A nanobody at the surface of THEM4

The surface our nanobody covered lay on the acyl-coenzyme A thioesterase THEM4, where the end of a helix met neighbouring strands and loops. It mixed hydrophobic side chains with exposed backbone and charges of both signs.

The target sequence: MSTKRNSNCFACGKDNPIGLHLEVESRDGVARVEFTPTSRYEGYSGYTHGGIISTLLDEVMAWAAKSLGIKTMTAELAVRFKEPVPIDKPIKIEGKITDIRKKLLYGESRIYDEKNKVLATATGKLVGME

The starting nanobody: DVQLVESGGGVVQPGGSLRLSCVASGYSLSSFLMGWYRQAPGKEREKVAHILSDGFTFYADSAKGRFTISRDESKNTVYLQMNSLRPEDTAAYYCRAINLKEAVSYWGQGTLVTVSS

Folding the sequences together gives this model.
């Protein structure tokens, strides 16, 4: 399986016409991105679909792992939706690799609104690819 | 302060071998994810190999089967044994120590490897 950056990736691929086109900043096991969901990502009227929220939470953990030089595939993602994520409001997404045991990486991620209120959280288990 | 000093680089012919060393001071290597990276002229720095605190290793595809990362806790040293060297392995090689809890990396100054006939 190729672990090279995929230009057609739904989350970060530049060439995917329906993608999120995230520009993730990452270093030393931490990743951050800002994103403003538009109505194309709606679930209930006015709010971001839970699948998009989950994609955001997963992606930053993968980038955090990549910043450690480890390409990964997500094996497990547990998402807690704490507050609705409004459309057309900027959000901040942060992820961190918290532990590594052999090929297994443990990650955490969170979504914040502009006032730093936590809207959603996740934990993940990511499998390191050689 | 963690300080990393690489050594063992040099000029070698294709098919040759080199052993790089990275000596750490300031902290025990057991506290860090250790890795070797390289940067060829005009290219981005890329991973070569990692070794975890539990001894588990990862290799870039370009290094598999030719390079071996290892460590010696008693000497606080990480090694990269490079065999079957090719001209495309020519690069500056850097040691990296990552503290996961503090989200910080330390880098050595690098050691130059040149593979040419």
């Amino acid at each position: 399986m190729s672990t090279k950056r995929n230009s057609n990736c739904f989350a970060c691929g530049k060439d995917n016409p329906i993608g999120l086109h995230l520009e993730v900043e990452s270093r030393d096991g931490v990743a951050r991105v800002e994103f403003t969901p538009t109505s194309r990502y709606e679930g209930y009227s006015g709010y971001t679909h839970g699948g998009i929220i989950s994609t955001l939470l997963d992606e930053v953990m993968a980038w955090a792992a990549k910043s450690l030089g480890i390409k990964t595939m997500t094996a497990e993602l547990a998402v807690r939706f704490k507050e609705p994520v409004p459309i057309d409001k900027p959000i901040k997404i942060e992820g961190k690799i918290t532990d590594i045991r052999k090929k297994l990486l443990y990650g955490e991620s969170r979504i914040y609104d502009e006032k730093n209120k936590v809207l959603a959280t996740a934990t993940g288990k990511l499998v390191g690819m050689e | 302060d963690v300080q990393l000093v690489e050594s063992g680089g040099g000029v070698v012919q294709p098919g040759g071998s080199l052993r790089l060393s990275c000596v750490a001071s300031g902290y025990s290597l057991s506290s860090f994810l250790m890795g070797w990276y390289r940067q060829a002229p005009g290219k981005e720095r890329e991973k070569v190999a990692h070794i975890l605190s539990d001894g588990f290793t990862f290799y870039a595809d370009s290094a598999k089967g030719r390079f071996t990362i290892s460590r010696d806790e008693s000497k606080n040293t990480v090694y990269l044994q490079m065999n079957s060297l090719r001209p495309e392995d020519t690069a500056a090689y850097y040691c990296r120590a990552i503290n996961l809890k503090e989200a910080v990396s330390y880098w050595g100054q690098g050691t130059l490897v040149t593979v040419s006939s």

Both chains were numbered sequentially, with no antibody scheme. Every structure and binding outcome here was an in silico prediction, and none was measured. In each round, a script made substitutions in the best design so far, which we will call the reference.

Round 1. We began in the binder's CDR3 with Ser105Arg. The serine had hydrogen bonded to target Asp28 through both side chain and backbone. Predicted affinity after Ser105Arg was greatly reduced. No reliable pose emerged, so we had no new contacts to inspect. Arginine might seem a natural partner for aspartate, but it was probably too long for a spot where serine already reached.

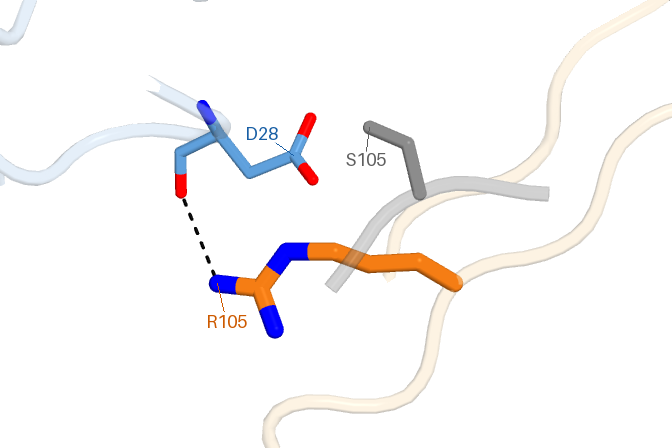
Ser105Arg beside target Asp28, with the old side chain gray, the new one orange and target residues blue. The close-ups each come from a single predicted structure, whose polar contacts are dashed; the description keeps to bonds found in a majority of the models.

Round 2. Next came Phe56Leu and Phe58Tyr, in CDR2. Phe56 had rested on target Lys102 and Lys103, and Phe58 on Ile70, Lys103, Gly128 and Glu130. The double change was predicted to hurt binding badly. The complex could not be modelled with confidence. Losing one ring's flat surface or adding a hydroxyl to the other might each have been responsible.

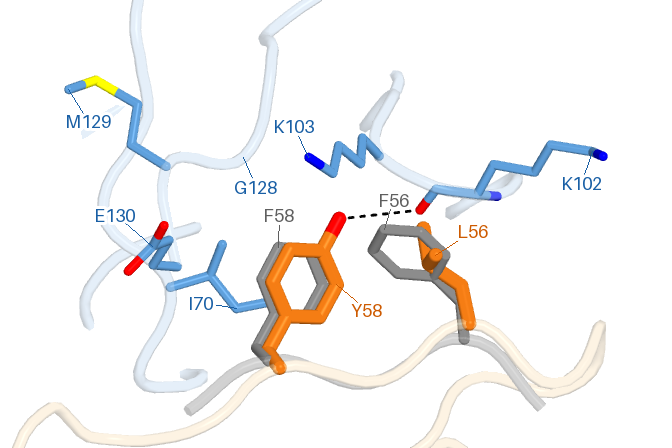
Phe56Leu and Phe58Tyr among target Ile70, Lys102, Lys103 and Gly128 to Glu130.

Round 3. Asp54Val, in CDR2, came with Arg96Ala, in CDR3. Asp54 had hydrogen bonded to the backbone of target Lys102, while Arg96 had formed a salt bridge with Asp28 and bonded to the Ser67 backbone. The computed verdict was a steep decline from the reference. There was no trustworthy pose. Neither new side chain could hydrogen bond, so two likely anchors had gone at once.

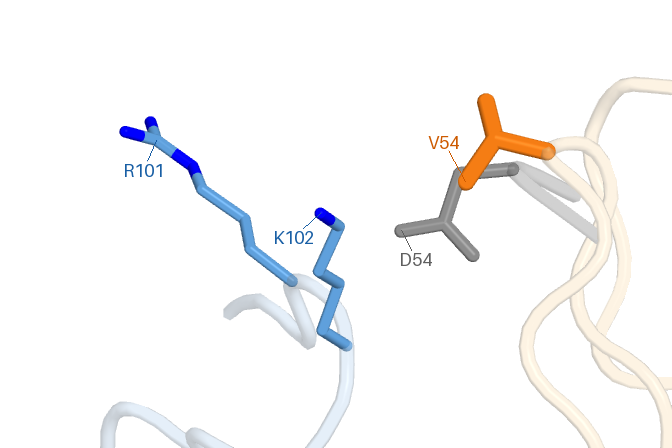
Asp54Val laid onto the reference pose, near target Arg101 and Lys102.

Round 4. Leu100Lys altered a CDR3 leucine that had packed against target Leu68, Asp99 and Ile100. Modelled affinity fell sharply, and the nanobody found no convincing placement. Although Asp99 offered an opposite charge, lysine was presumably costly to bury between the target's leucine and isoleucine.

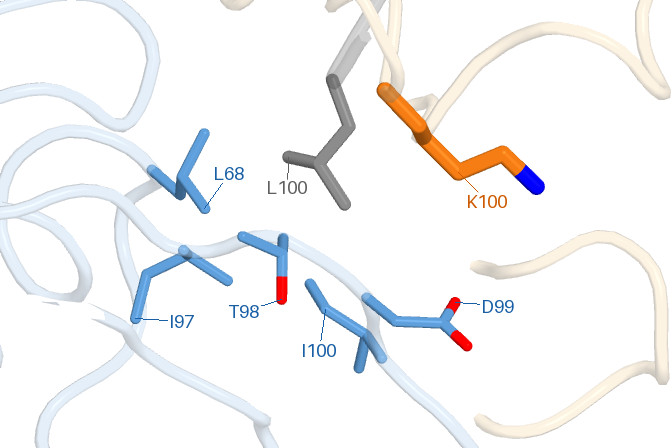
Leu100Lys laid onto the reference pose, with target Leu68 and Ile97 to Ile100.

Round 5. Leu100Gln replaced the same leucine, with the same three neighbours, by an uncharged amide. This change was predicted to hurt binding severely. Again the pose was uncertain. Charge alone therefore seemed not to be the trouble, and the site appeared to want a hydrocarbon side chain.

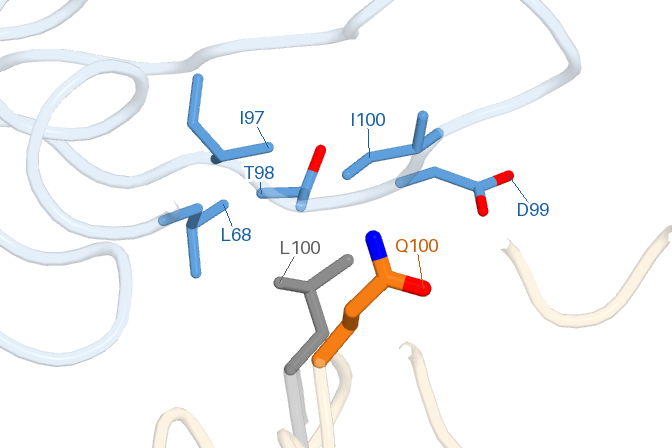
Leu100Gln laid onto the reference pose, with target Leu68 and Ile97 to Ile100.

Round 6. Back in CDR2, Leu52Thr shortened a side chain that had leaned on target Ile100 and Lys102. The prediction was an improvement over the reference, and Thr52 was carried forward. The threonine only grazed those two residues, so added contact did not explain the gain. Perhaps a compact, beta-branched residue let the loop sit more comfortably.

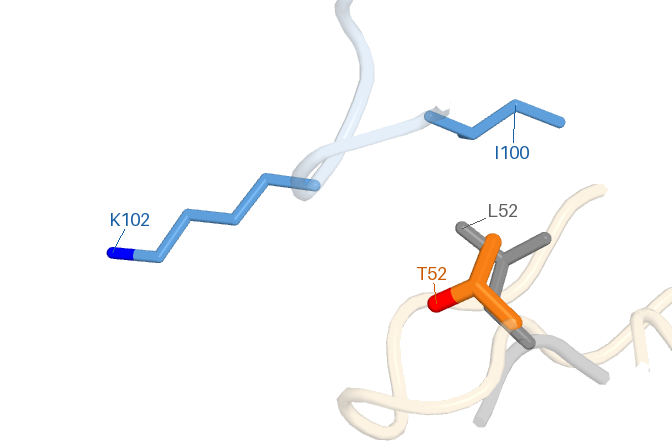
Leu52Thr next to target Ile100 and Lys102.

Round 7. Asp54Leu and Tyr59Ser both lay in CDR2. The aspartate had bonded to the target's Lys102 backbone, and the tyrosine had only brushed Glu130. Expected affinity after the pair was far lower, with no dependable pose. The missing carboxylate was the natural suspect, although Tyr59 could have supported the nanobody's own structure.

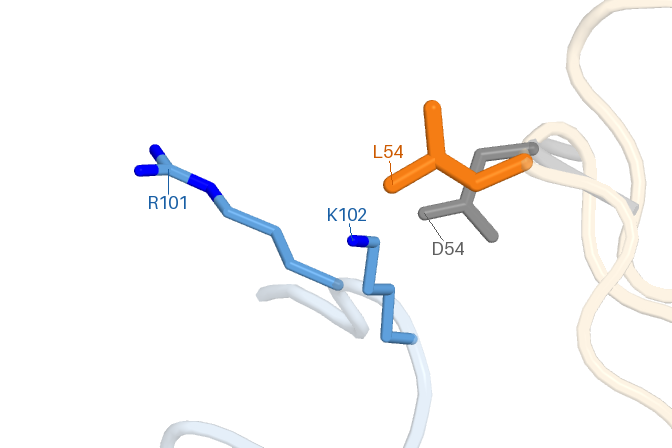
Asp54Leu laid onto the reference pose, near target Arg101 and Lys102.

Round 8. Phe58Ser removed the ring that had covered target Ile70, Lys103 and Gly128. The change hurt predicted binding. Serine made only glancing contact with Glu130. Binder His50 moved its packing from Gly69 to Ile70, and binder Lys47 and Asp54 lost their hydrogen bonds to the target backbone. Nonpolar bulk at position 58 apparently helped to seat the surrounding residues.

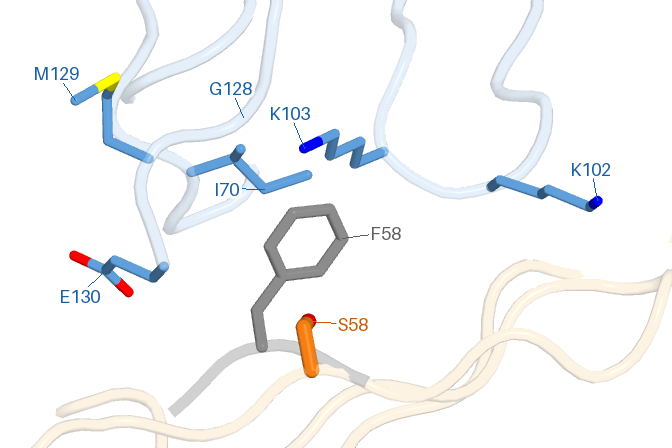
Phe58Ser among target Ile70, Lys102, Lys103 and Gly128 to Glu130.

Round 9. Ser53Met, in CDR2, accompanied Leu100Ile. The serine had made no lasting target contact, and the leucine had touched Leu68, Asp99 and Ile100. The computed result was an improvement, and both substitutions entered the reference. The binder's new Ile100 packed on target Leu68, Ile97, Thr98 and Ile100, while Met53 skimmed target Asp99 and Ile100. Binder Lys47 gained a bond to the Glu130 backbone, though binder Asp61 came close to that residue's like charge and binder Lys101 lost a backbone bond to target Lys96. Isoleucine plausibly fitted the strand better while staying hydrophobic, but the credit could not be divided.

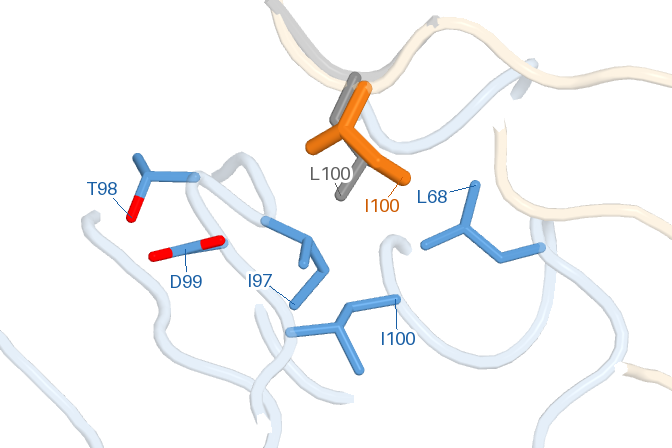
Leu100Ile against target Leu68 and Ile97 to Ile100.

Round 10. Ile98Leu swapped isomers at a CDR3 position that had packed on target Leu68. Predicted affinity was reduced. The leucine reached both Leu68 and Asp28, but the binder's Ile100 lost its hold on Leu68. Moving the branch outward may have disturbed the way these two side chains shared the helix end.

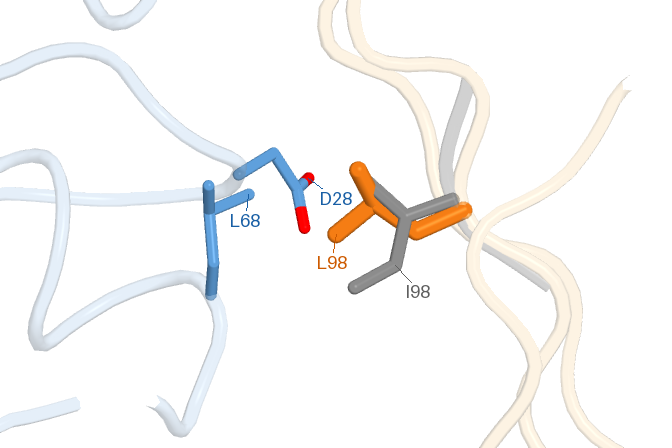
Ile98Leu with target Asp28 and Leu68.

Round 11. Asp54Ser came with Ser105Val. Asp54 had packed on target Lys102 and bonded to its backbone, and Ser105 had bonded to Asp28. Together the changes were predicted to hurt binding greatly. No credible pose remained. Serine lacked aspartate's reach and charge, and valine lacked a hydroxyl, so either end of the interface might have given way.

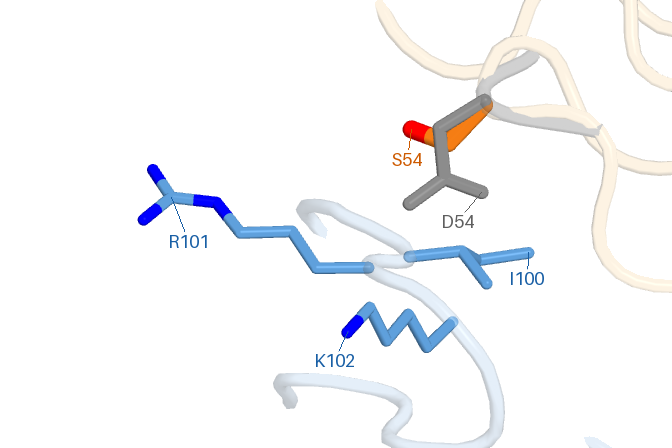
Asp54Ser laid onto the reference pose, near target Ile100, Arg101 and Lys102.

Round 12. Thr52Asp and Phe58Lys put charges into CDR2. Thr52 had by now settled against target Ile100, and Phe58 against Ile70, Lys103, Gly128 and Glu130. The modelled outcome was a large decline from the reference. Asp52 scarcely reached Lys102, and Lys58 touched only Glu130, bonding to its backbone. Binder Lys47 and His50 lost hydrogen bonds, and His50 also left Gly69. Charged groups were probably poor replacements for packing on the two target isoleucines.

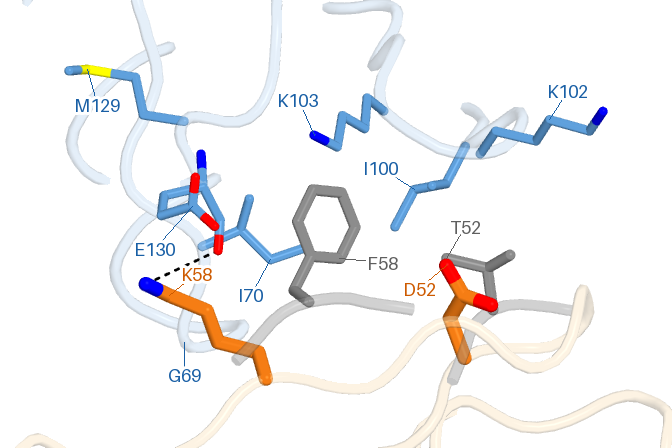
Thr52Asp and Phe58Lys with target Gly69, Ile70, Ile100, Lys102, Lys103, Met129 and Glu130.

Round 13. Thr52Val was paired with Val104Asn, in CDR3. The threonine had packed on target Ile100, and the valine had lightly touched Asp28. Predicted affinity was essentially unchanged, so the reference stood. Each newcomer repeated its predecessor's contact. This suggested that the compact shape at position 52 mattered more than the hydroxyl.

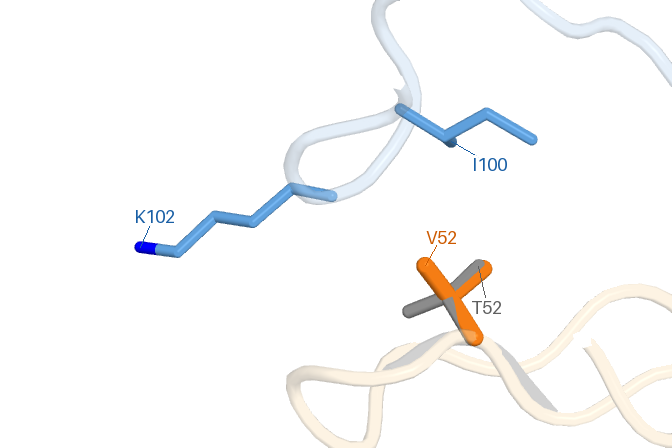
Thr52Val next to target Ile100 and Lys102.

Round 14. Phe58Tyr returned, now with Ser105Pro. The phenylalanine had spanned target Ile70, Lys103, Gly128 and Glu130, and the serine had bonded to Asp28. The combination was expected to hurt binding substantially. Tyr58 packed on Ile70 and Gly128 through Glu130 and bonded to the Lys102 backbone, whereas Pro105 merely rested on Asp28. CDR3 shifted, with binder Arg96 bonding to the Leu68 backbone, Ile98 meeting Asp28, and binder Ile100 trading Ile97 and Thr98 for Asp99. Proline's inability to donate a hydrogen bond was a plausible cause, but tyrosine had also featured in round 2's decline.

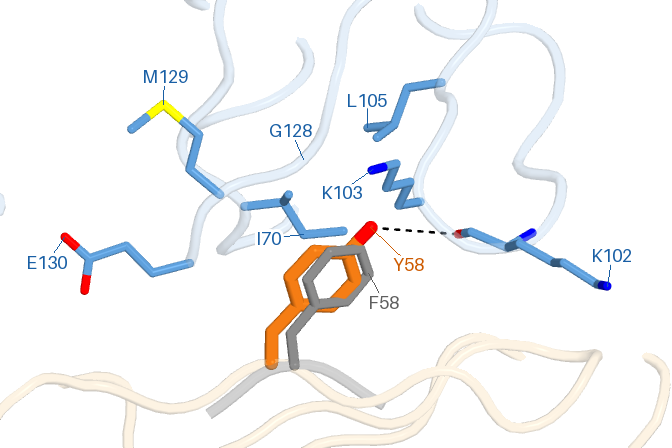
Phe58Tyr among target Ile70, Lys102, Lys103, Leu105 and Gly128 to Glu130.

Round 15. Phe58Leu came with Glu102Arg, in CDR3. The ring had the same four target partners as before, and the glutamate had no steady one. The prediction was an improvement over the reference, and both were kept. Leu58 lay along Gly128, Met129 and Glu130, while the binder's Arg102 found no regular partner. Binder His50 gave up Gly69 and its bond to Leu68 to pack on Ile70, and the Asp61 backbone bonded to Glu130 as Lys47 let go. Leucine may have supplied enough nonpolar bulk with a better fit, although a longer-range effect of the charge reversal remained possible.

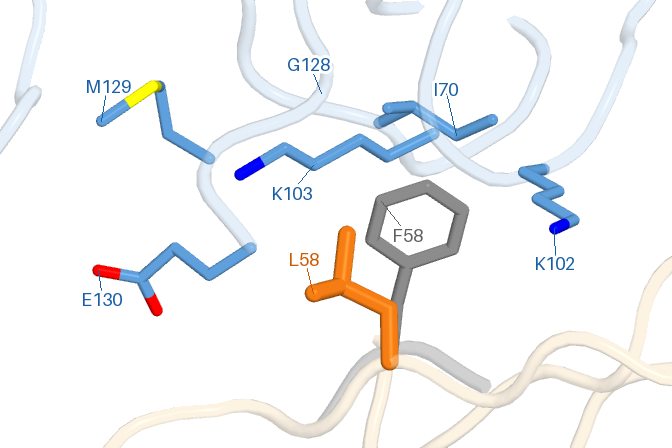
Phe58Leu among target Ile70, Lys102, Lys103 and Gly128 to Glu130.

Round 16. Phe56Tyr and Ile98Val changed the ring on target Lys102 and Lys103 and the side chain on Leu68. Computed affinity stayed about level, and neither was adopted. Both new residues kept those contacts. Tyrosine preserved the flat ring, and valine, unlike round 10's leucine, preserved beta-branching, which may explain the tolerance.

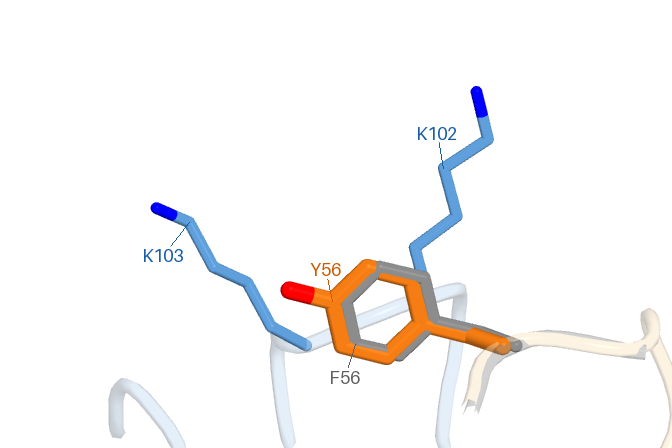
Phe56Tyr against target Lys102 and Lys103.

Round 17. Phe56Tyr was now paired with Leu29Val, in CDR1. The phenylalanine had lain on the two target lysines, and Leu29 had no persistent target contact. The pair was neutral for predicted binding and was not retained. Tyr56 held both lysines, Val29 stayed clear, and binder Asp54 added packing on target Arg101. The extra hydroxyl seemed to matter little.

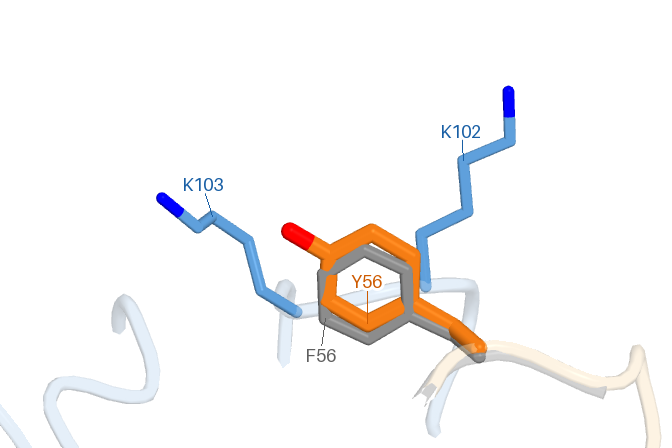
Phe56Tyr with target Lys102 and Lys103.

The best design overall was thus the one from round 15, carrying Leu52Thr, Ser53Met, Phe58Leu, Leu100Ile and Glu102Arg. Its interface was modelled with confidence, and its predicted binding was far better than the starting nanobody's.

Its sequence: DVQLVESGGGVVQPGGSLRLSCVASGYSLSSFLMGWYRQAPGKEREKVAHITMDGFTLYADSAKGRFTISRDESKNTVYLQMNSLRPEDTAAYYCRAINIKRAVSYWGQGTLVTVSS

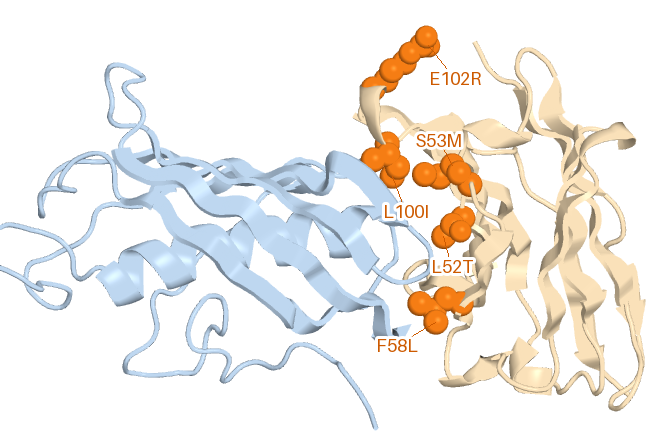
The whole final complex, with the target pale blue, the binder pale orange and side chains that differ from the start as orange spheres.

So what did this target want? In CDR3, the predictions favored beta-branched hydrophobic residues, with isoleucine or valine at binder position 98 against Leu68, and isoleucine at 100 between that helix end and the neighbouring strand. In CDR2, they favored threonine or valine at 52, an aromatic ring at 56 on Lys102 and Lys103, and leucine at 58 along the target's last three residues.

They also favored keeping the polar anchors: binder Ser105 and Arg96 on Asp28, and Asp54 on the Lys102 backbone, although Arg96 and Asp54 were only ever changed alongside other residues. Framework Tyr37, Lys47 and Asp61 supplied further hydrogen bonds in the final model, and His50 covered Ile70, but none was varied.

The predictions argued against lysine or glutamine at binder position 100, leucine at 98, serine at 58 and arginine at 105, and, from paired substitutions only, against tyrosine at 58 or charges at 52 and 58. A nearby opposite charge was a poor guide on this surface, where the models preferred snug nonpolar packing with the existing hydrogen-bonding anchors left in place.